Reading an antibody interface on a YlxR family protein, one replacement at a time

This site asks an antibody to satisfy two kinds of surface at once. Much of it is helix lined with small, greasy side chains, which offer little to grip, but an acidic residue sits among them and a polar tail and a loop lie alongside. A binder has to bury the flat hydrophobic parts without leaving the charged and polar groups unanswered.

The target is a YlxR family protein from a Chloroflexota bacterium: MNTRRRHVPQRSCIACKAKTAKRDLLRIVAKPDDGIAFDSGGKLSGRGAYLCVECAVKPLNIRKGRLEHTLRTKIADEEWQAVTAELIDYTAALSQVHTV

The starting antibody, heavy and light variable domains: VH: QVQLQQSGAELVKPGASVKLSCKASGYTFTKYNMNWVRQRPEQGLEWIGWINPKRGKTQYNEKFKGKATLTTDTSSSTAYMQLSRLTSEDSAVYFCARSFGTLSMDYWGQGTLVTVSA VL: DIVMTQSPATLSVTPGDRVSLSCRASQSVDAYLHWYQQKSHESPRLLIKYVWVRMSGIPSRFSGSGSGSDFTLSINSVEPEDVGVYYCQNAFNSIMTFGAGTKLELK

Predicted complex (target, then binder):
């Protein structure tokens, strides 16, 4: 029995440009009042940018200016630092415990 | 409410082994790695290794391979470190400290003093 | 292996001074750099994680900066209770190594 493949929305990681399923990416969203939020539930309204897990855990490889351009908002250093910490903690929770 | 309660001080002879314990409470034991850290008198912190209680995987500082062996008992939420072939250089305070994965160590035990004396 | 180098080894200060404690990694550790404080006869206490993120209950006079391989812990107005030893810790690549520490003491 041949069933048609279900369309899976895809997005590109803003850091490495790899295209993958949207549900496998971490979403950062622009706030209405300037700034950004990590959208772990995928439910926040607004312009979004996406990161793969591999890039999210290496925040030095993520250019803040590219994120500002994509989201059309200014990002304070303190807010960027807080969001990077959230991303690292969230990805650690997804893997439950890092193992080498 | 997170607590790491370590076993009492040990006085042992050179060449002996000792097994230290660290009993965890106030959190899901298998969700966090347990680290062990040595502090010799008037010296800094030396990371010994960590153990993942869920899978039993370990990572050791190369300096402590063959000296330290890390284990856990998940039914009692207790981590253990066995130190082998003790010498006077092993006299120190030994801390346990949990971490989420291999990240920061956010809660520490009170330390266990090990004294190796002839 | 990543070597963490802290300087100075000892820092003698007067209350109210602004001080900076240096930590250098032998290679990039990205943002995986943490700071601990250890007061005499106590267990270490996590002050700052991921270079910049102050832990709950840590006074705002403590701040972290840097990236990659060069990091600084700053205390913008030292208090007498800040006496102790400060350690940086690398958490990159599943190896968790400490620097040798900087002892902060009063003049």
């Amino acid at each position: 029995m041949n069933t048609r493949r279900r369309h899976v929305p895809q997005r590109s990681c803003i850091a490495c440009k790899a295209k993958t399923a949207k549900r496998d990416l971490l979403r950062i969203v622009a706030k209405p009042d300037d700034g950004i939020a990590f959208d772990s539930g995928g439910k926040l309204s607004g312009r979004g940018a996406y990161l793969c897990v591999e890039c999210a855990v290496k925040p030095l490889n993520i250019r803040k200016g590219r994120l500002e351009h994509t989201l059309r908002t200014k990002i304070a250093d303190e807010e960027w630092q807080a969001v990077t910490a959230e991303l690292i903690d969230y990805t650690a929770a997804l893997s439950q415990v890092h193992t080498v | 409410q997170v607590q790491l309660q370590q076993s009492g001080a040990e006085l042992v002879k050179p060449g002996a082994s000792v097994k230290l314990s660290c009993k965890a409470s106030g959190y899901t034991f298998t969700k966090y790695n347990m680290n062990w850290v040595r502090q010799r008198p008037e010296q800094g912190l030396e990371w010994i290794g960590w153990i993942n209680p869920k899978r039993g995987k370990t990572q050791y500082n190369e300096k402590f391979k063959g000296k330290a062996t890390l284990t856990t008992d998940t039914s009692s939420s207790t981590a253990y470190m066995q130190l082998s072939r003790l010498t006077s250089e092993d006299s120190a305070v030994y801390f346990c400290a949990r971490s989420f994965g291999t990240l920061s160590m956010d809660y520490w035990g009170q330390g266990t003093l090990v004294t190796v004396s002839a | 292996d990543i070597v963490m180098t802290q300087s100075p080894a000892t820092l003698s200060v007067t209350p109210g001074d602004r001080v900076s404690l240096s930590c250098r990694a032998s290679q990039s550790v990205d943002a995986y750099l943490h700071w601990y404080q250890q007061k005499s006869h106590e267990s270490p206490r996590l002050l700052i994680k991921y270079v910049w993120v102050r832990m709950s209950g840590i006074p705002s006079r403590f701040s972290g900066s840097g990236s990659g391989s060069d990091f600084t812990l700053s205390i913008n107005s030292v208090e007498p209770e800040d006496v102790g030893v400060y350690y940086c810790q690398n958490a990159f690549n599943s190896i968790m190594t400490f620097g040798a520490g900087t002892k902060l003491e009063l003049k």

Structures and binding changes alike are what a computational model predicts, not what anyone has observed. Antibody residues are numbered sequentially along each chain.

In the starting model, light Lys49 forms a salt bridge with target Asp89, and light Tyr50 hydrogen bonds to the same aspartate while covering Ala85 and Ile88. Light Asp30, Ala31 and Tyr32 meet the target loop from Val57 to Leu60. Heavy Phe100 and Leu103, both in CDR3, lie against the helix at Ala92, Ala93 and Ile88.

The first variant carries heavy p.Asn33Arg + p.Arg55Lys, in CDR1 and CDR2. Asn33 has no lasting target contact, and Arg55 only grazes Thr99. Judged against the best design so far, the pair confers greatly diminished predicted binding, so neither replacement is kept. The model finds no reliable placement for this variant, so its contacts cannot be read. One possible reason is that the bulkier, charged Arg33 fits poorly, but the two changes are not separated.

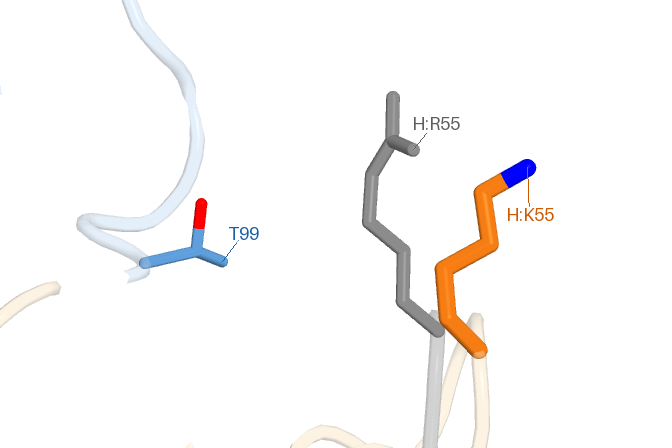
Heavy p.Arg55Lys near target Thr99, with the variant laid onto the earlier design's pose; the old side chain is gray, the new one orange and the target blue. In every panel, a dashed line is a polar contact in that particular model; the description keeps to bonds found in a majority of the models.

Next is light p.Asp30Trp in CDR1. Asp30 lies against Lys58 and Leu60 and hydrogen bonds to the backbone of Leu60. The modeled complex suggests that this replacement loosens binding greatly, and Asp30 stays. Again no placement is dependable. Tryptophan is much larger and lacks the carboxylate, so it probably cannot stand in for the aspartate's polar role.

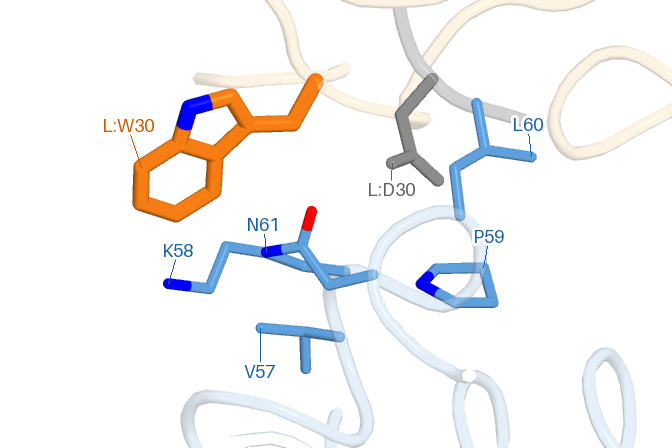
Light p.Asp30Trp beside target Val57, Lys58, Pro59, Leu60 and Asn61.

The next variant joins light p.Trp52Phe, in CDR2, to light p.Phe92Tyr, in CDR3. Trp52 rests on target Gln81, while Phe92 has no steady contact. It is this pair whose consequences are reported here: predicted binding improves, and both replacements are carried forward. Phe52 still rests on Gln81, Tyr92 still lacks a steady partner, and heavy Arg55 now reaches Thr99. A smaller aromatic ring evidently suffices at 52, but the contacts do not show which change helps.

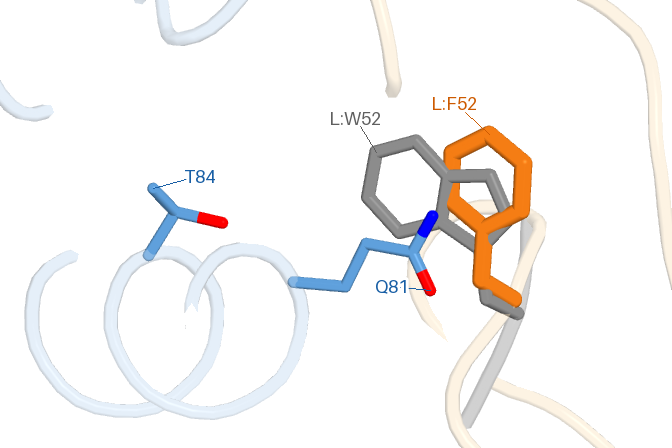
Light p.Trp52Phe beside target Gln81 and Thr84.

Heavy p.Asn33Tyr returns to CDR1, where Asn33 now hydrogen bonds to Gln96 in the target's tail. If this replacement were made, binding would probably be severely compromised, so Asn33 remains. The variant has no trustworthy pose. Tyrosine is far bulkier than asparagine and gives up the amide, which may cost the pairing with Gln96.

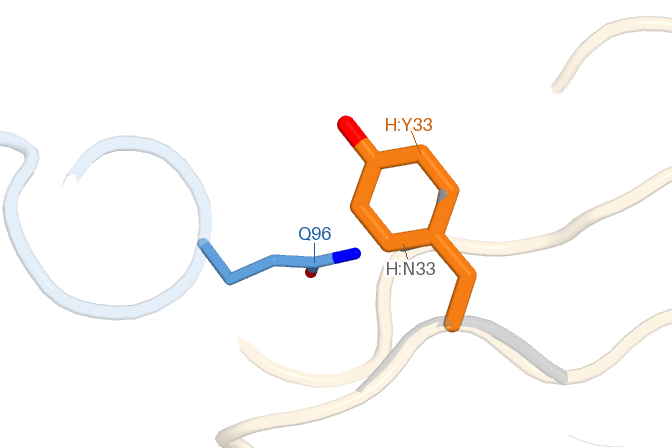
Heavy p.Asn33Tyr near target Gln96, with the variant laid onto the earlier design's pose.

Heavy p.Phe100Ala trims a CDR3 side chain that lies against target Asp89. Judged against the best design so far, it confers much weaker predicted binding and is dropped. Ala100 has no steady contact, the pose shifts, and heavy Asn33 loses its hydrogen bond to Gln96. The likely reason is simple: the methyl group is too short to fill the space.

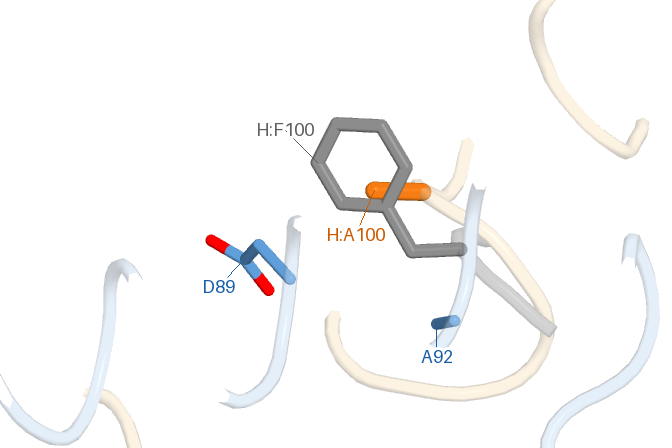
Heavy p.Phe100Ala beside target Asp89 and Ala92.

Heavy p.Lys31Leu changes a CDR1 residue that just brushes Gln96. The modeled complex suggests that this replacement loosens binding by a large margin; Lys31 is retained. The antibody adopts a different pose, with Leu31 against Glu78 and Glu79. Those acidic neighbors suit a greasy side chain poorly, and the loss of lysine's charge may matter too.

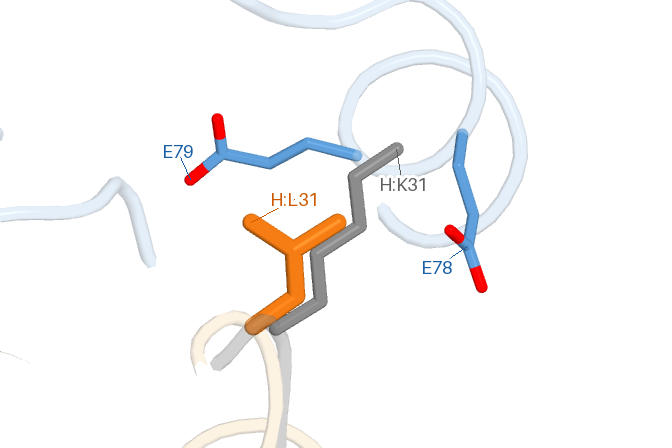
Heavy p.Lys31Leu near target Glu78 and Glu79, with the old binder laid onto the new pose.

Heavy p.Gly101Ser falls in CDR3, where Gly101 makes only slight contact with Gln96. It is this small replacement whose consequences are reported here: predicted binding worsens markedly, and the glycine stays. No new contacts can be assigned with confidence. Serine adds a side chain where there was none, and the loop may have no room for it.

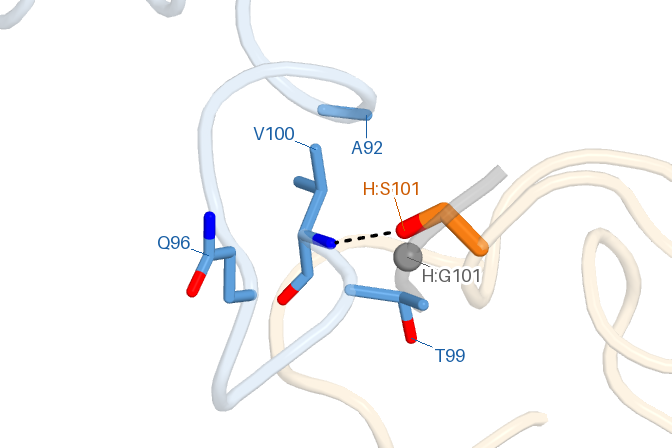
Heavy p.Gly101Ser among target Ala92, Gln96, Thr99 and Val100.

Light p.Tyr50Val + p.Val53Ile alters CDR2. Tyr50 covers Ala85, Ile88 and Asp89 and hydrogen bonds to Asp89; Val53 lightly touches Gln81, Ala82 and Ala85. If both replacements were made, binding would probably be badly compromised, so neither is adopted. The model offers no reliable pose. Valine cannot make a side-chain hydrogen bond to Asp89, which makes position 50 the likelier culprit, though the pair was not split.

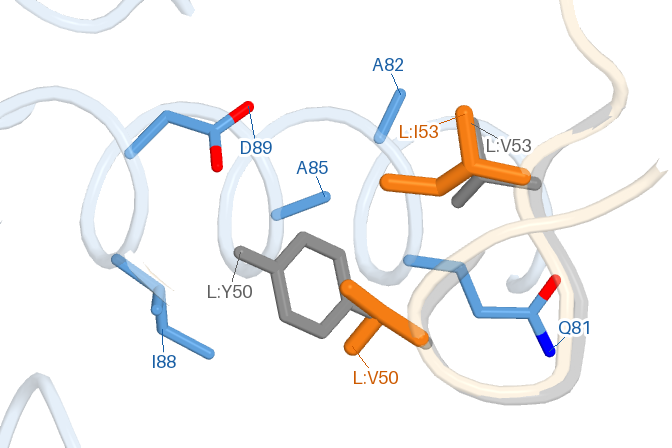
Light p.Tyr50Val and p.Val53Ile near target Gln81, Ala82, Ala85, Ile88 and Asp89, with the variant laid onto the earlier design's pose.

Heavy p.Asn52Lys, in CDR2, replaces another residue that hydrogen bonds to Gln96. Judged against the best design so far, it confers sharply diminished predicted binding and is not kept. The antibody moves to a different pose in which Lys52 has no steady contact. A longer, charged side chain seems a poor substitute for an amide facing neutral Gln96.

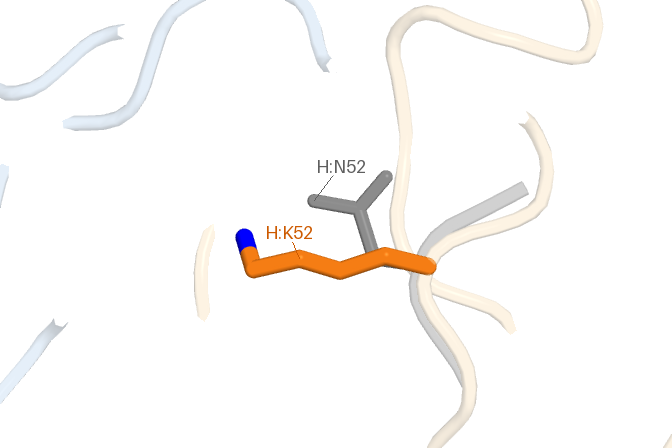
Heavy p.Asn52Lys, with the old binder laid onto the new pose and no target residue close enough to be drawn.

Light p.Ala31Val enlarges a CDR1 side chain that just meets Pro59. The modeled complex suggests that this replacement tightens binding, and Val31 joins the best design so far. It now covers both Pro59 and Leu60. The extra hydrophobic surface is a reasonable explanation.

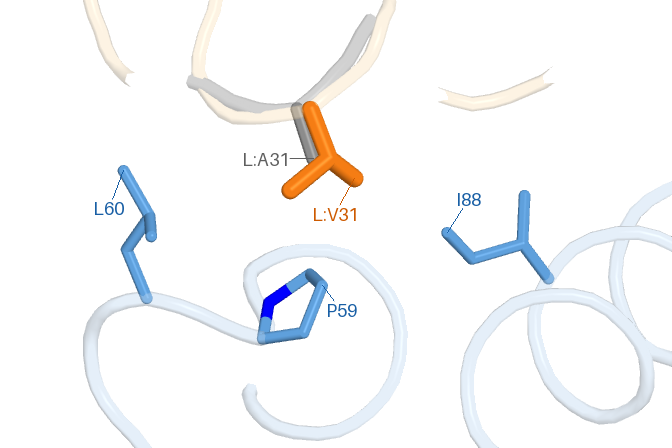
Light p.Ala31Val beside target Pro59, Leu60 and Ile88.

Light p.Tyr32His changes the neighboring CDR1 residue. Tyr32 hydrogen bonds to the backbone of Val57 and lies against Val57 and Ile88. It is this replacement whose consequences are reported here: predicted binding worsens severely, and Tyr32 is kept. In a different pose, His32 meets target Phe38 and Tyr90 and hydrogen bonds to the backbone of Phe38. Histidine is smaller and more polar, so it probably covers the original hydrophobic patch less well.

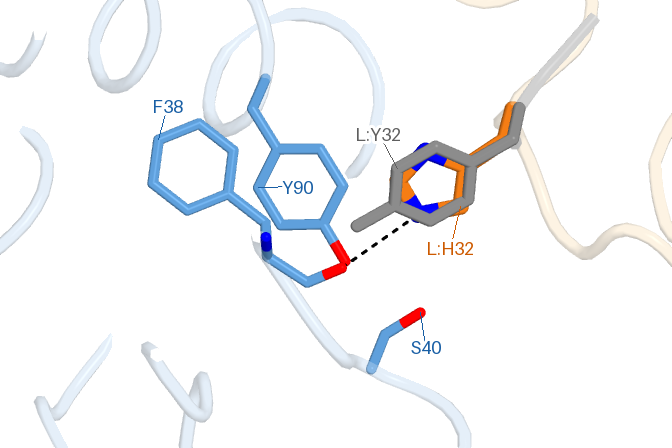
Light p.Tyr32His near target Phe38, Ser40 and Tyr90, with the old binder laid onto the new pose.

Heavy p.Arg55Asn + p.Phe100Gln pairs CDR2 with CDR3. Arg55 hydrogen bonds to Thr99 and lies against it; Phe100 touches Asp89 and Ala93. If both replacements were made, binding would probably be improved, and both are carried forward. Asn55 has no steady contact, while Gln100 keeps Asp89. Elsewhere, heavy Asn33 and Thr102 hydrogen bond to the backbones of Gln96 and His98, and heavy Asn52 lies against Gln96, though light Asp30 loses Lys58. Better engagement of the polar tail may explain the gain, but credit cannot be divided.

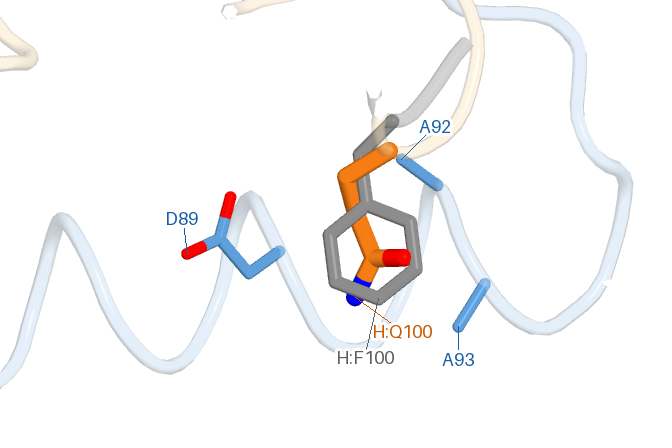
Heavy p.Phe100Gln beside target Asp89, Ala92 and Ala93.

Heavy p.Gln100Tyr + light p.Phe52Trp puts aromatic bulk back at two positions. Gln100 touches Asp89, and Phe52 rests on Gln81. Judged against the best design so far, the pair confers diminished predicted binding, so Gln100 and Phe52 stay. Both new side chains keep the old contacts, and light Val53 gains Gln81. The contacts therefore do not explain the loss.

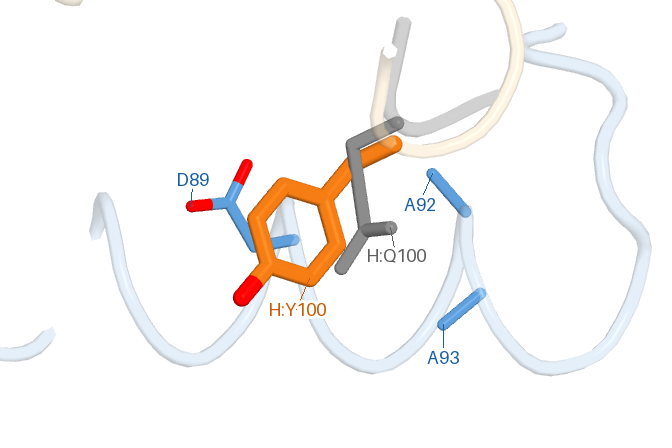
Heavy p.Gln100Tyr beside target Asp89, Ala92 and Ala93.

Heavy p.Asn33Asp + p.Leu103Ala touches CDR1 and CDR3. Asn33 hydrogen bonds to both the side chain and backbone of Gln96; Leu103 covers Ala92 and His98. The modeled complex suggests that the pair loosens binding, and neither is retained. Asp33 hydrogen bonds to His98 instead, Ala103 only grazes Asp89, and heavy Asn52 and Thr102 lose their tail contacts. Lost hydrophobic cover and a lost amide could each contribute.

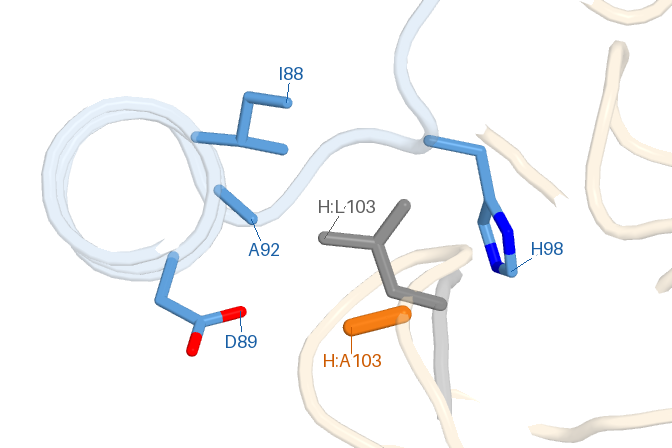
Heavy p.Leu103Ala near target Ile88, Asp89, Ala92 and His98.

Heavy p.Lys31His + light p.Asp30Gln changes both CDR1 loops. Lys31 skims Gln96, and Asp30 rests on Leu60. It is this pair whose consequences are reported here: predicted binding holds about level, so the best design so far is unchanged. His31 still skims Gln96. Gln30 covers Lys58 and Leu60 and hydrogen bonds to Asn61 and the backbone of Leu60, yet these added contacts bring no clear predicted gain.

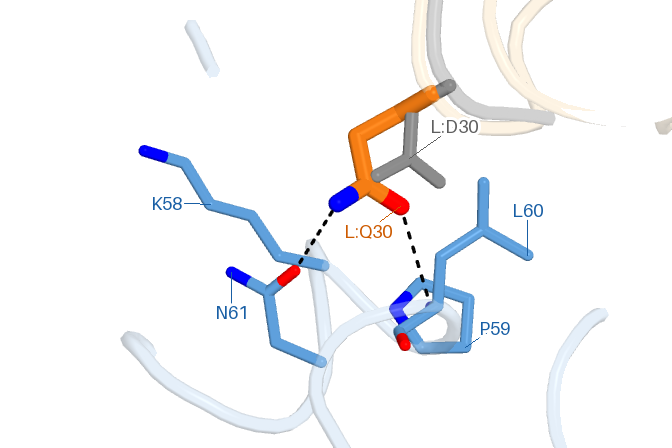
Light p.Asp30Gln beside target Lys58, Pro59, Leu60 and Asn61.

Heavy p.Lys31Ile + light p.Ser94Val involves heavy CDR1 and light CDR3. Lys31 has its slight contact with Gln96, and Ser94 a similar one with His98. If both replacements were made, binding would probably be heavily compromised; both are set aside. The pose changes, leaving Ile31 against Glu78 and Glu79 and Val94 just touching Leu44. Ile31 meets the same acidic pair as Leu31 did, again a poor match for a greasy side chain.

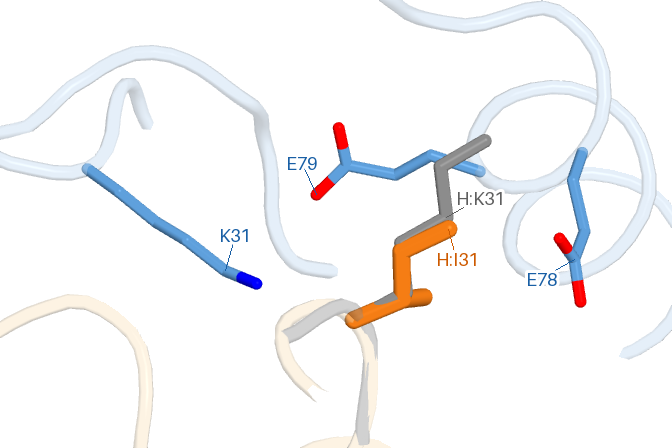
Heavy p.Lys31Ile near target Lys31, Glu78 and Glu79, with the old binder laid onto the new pose.

Light p.Asp30Pro + p.Asn93Gly spans CDR1 and CDR3. Asp30 rests on Leu60, and Asn93 lightly touches His98, Thr99 and Val100. Judged against the best design so far, the pair confers far weaker predicted binding and is rejected. No dependable pose emerges. Both replacements remove a polar side chain, which may contribute, but their effects cannot be separated.

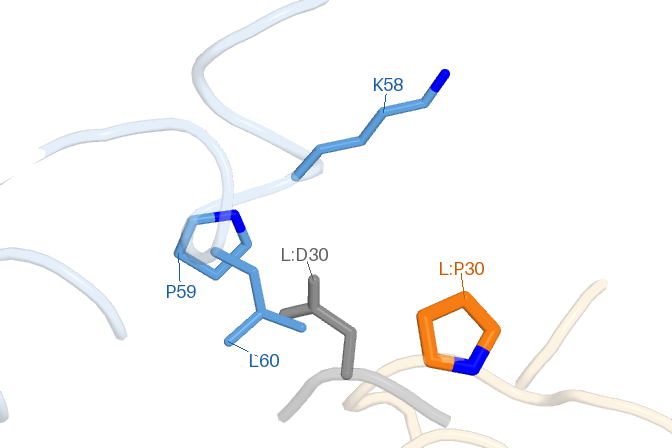
Light p.Asp30Pro beside target Lys58, Pro59 and Leu60.

Light p.Lys49Leu alters a framework residue whose salt bridge holds Asp89. The modeled complex suggests that this replacement loosens binding drastically, and Lys49 stays. The model gives no reliable pose. Leucine carries no charge, so it cannot answer the aspartate, and this is the probable reason.

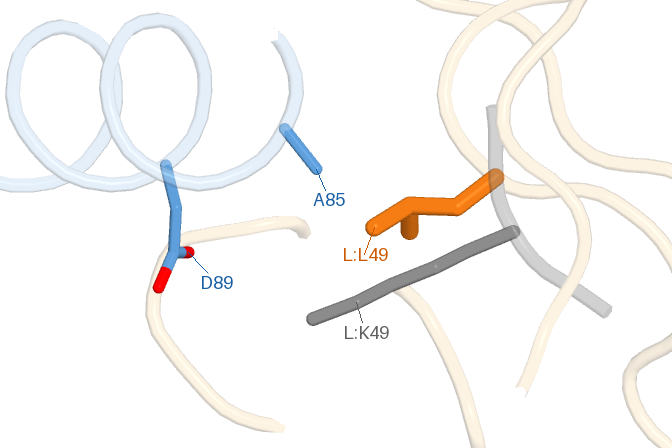
Light p.Lys49Leu near target Ala85 and Asp89.

The best design overall therefore combines heavy Asn55 and Gln100 with light Val31, Phe52 and Tyr92, and its predicted binding is far better than the starting antibody's: VH: QVQLQQSGAELVKPGASVKLSCKASGYTFTKYNMNWVRQRPEQGLEWIGWINPKNGKTQYNEKFKGKATLTTDTSSSTAYMQLSRLTSEDSAVYFCARSQGTLSMDYWGQGTLVTVSA VL: DIVMTQSPATLSVTPGDRVSLSCRASQSVDVYLHWYQQKSHESPRLLIKYVFVRMSGIPSRFSGSGSGSDFTLSINSVEPEDVGVYYCQNAYNSIMTFGAGTKLELK

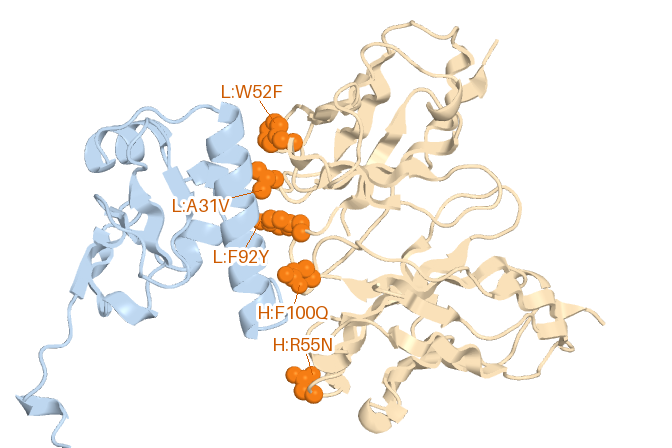
The whole final complex, with the target pale blue, the binder pale orange and the side chains that differ from the start shown as orange spheres.

What the predictions favor is a binder that answers each part of this surface in kind. At target Asp89, they favor a positive charge at light 49 and a tyrosine at light 50, though the latter was tested only alongside a second change. Heavy 100 needs enough length to reach the aspartate: alanine fails, and glutamine serves in the best design. Against the loop from Val57 to Leu60, they favor tyrosine at light 32, a modest hydrophobe such as valine at 31, and a polar aspartate or glutamine at 30, rather than tryptophan or proline. Along the tail, asparagines at heavy 33 and 52 suit Gln96, and every replacement tried at either position lowers predicted binding, alone or in a pair. Leucine at heavy 103 appears useful for covering Ala92 and His98, with the same caution about pairing. At light 52, phenylalanine is adequate on Gln81. The things to avoid are greasy side chains at heavy 31, where lysine or histidine is tolerated, and any added side chain at heavy Gly101, where even serine is predicted to be costly.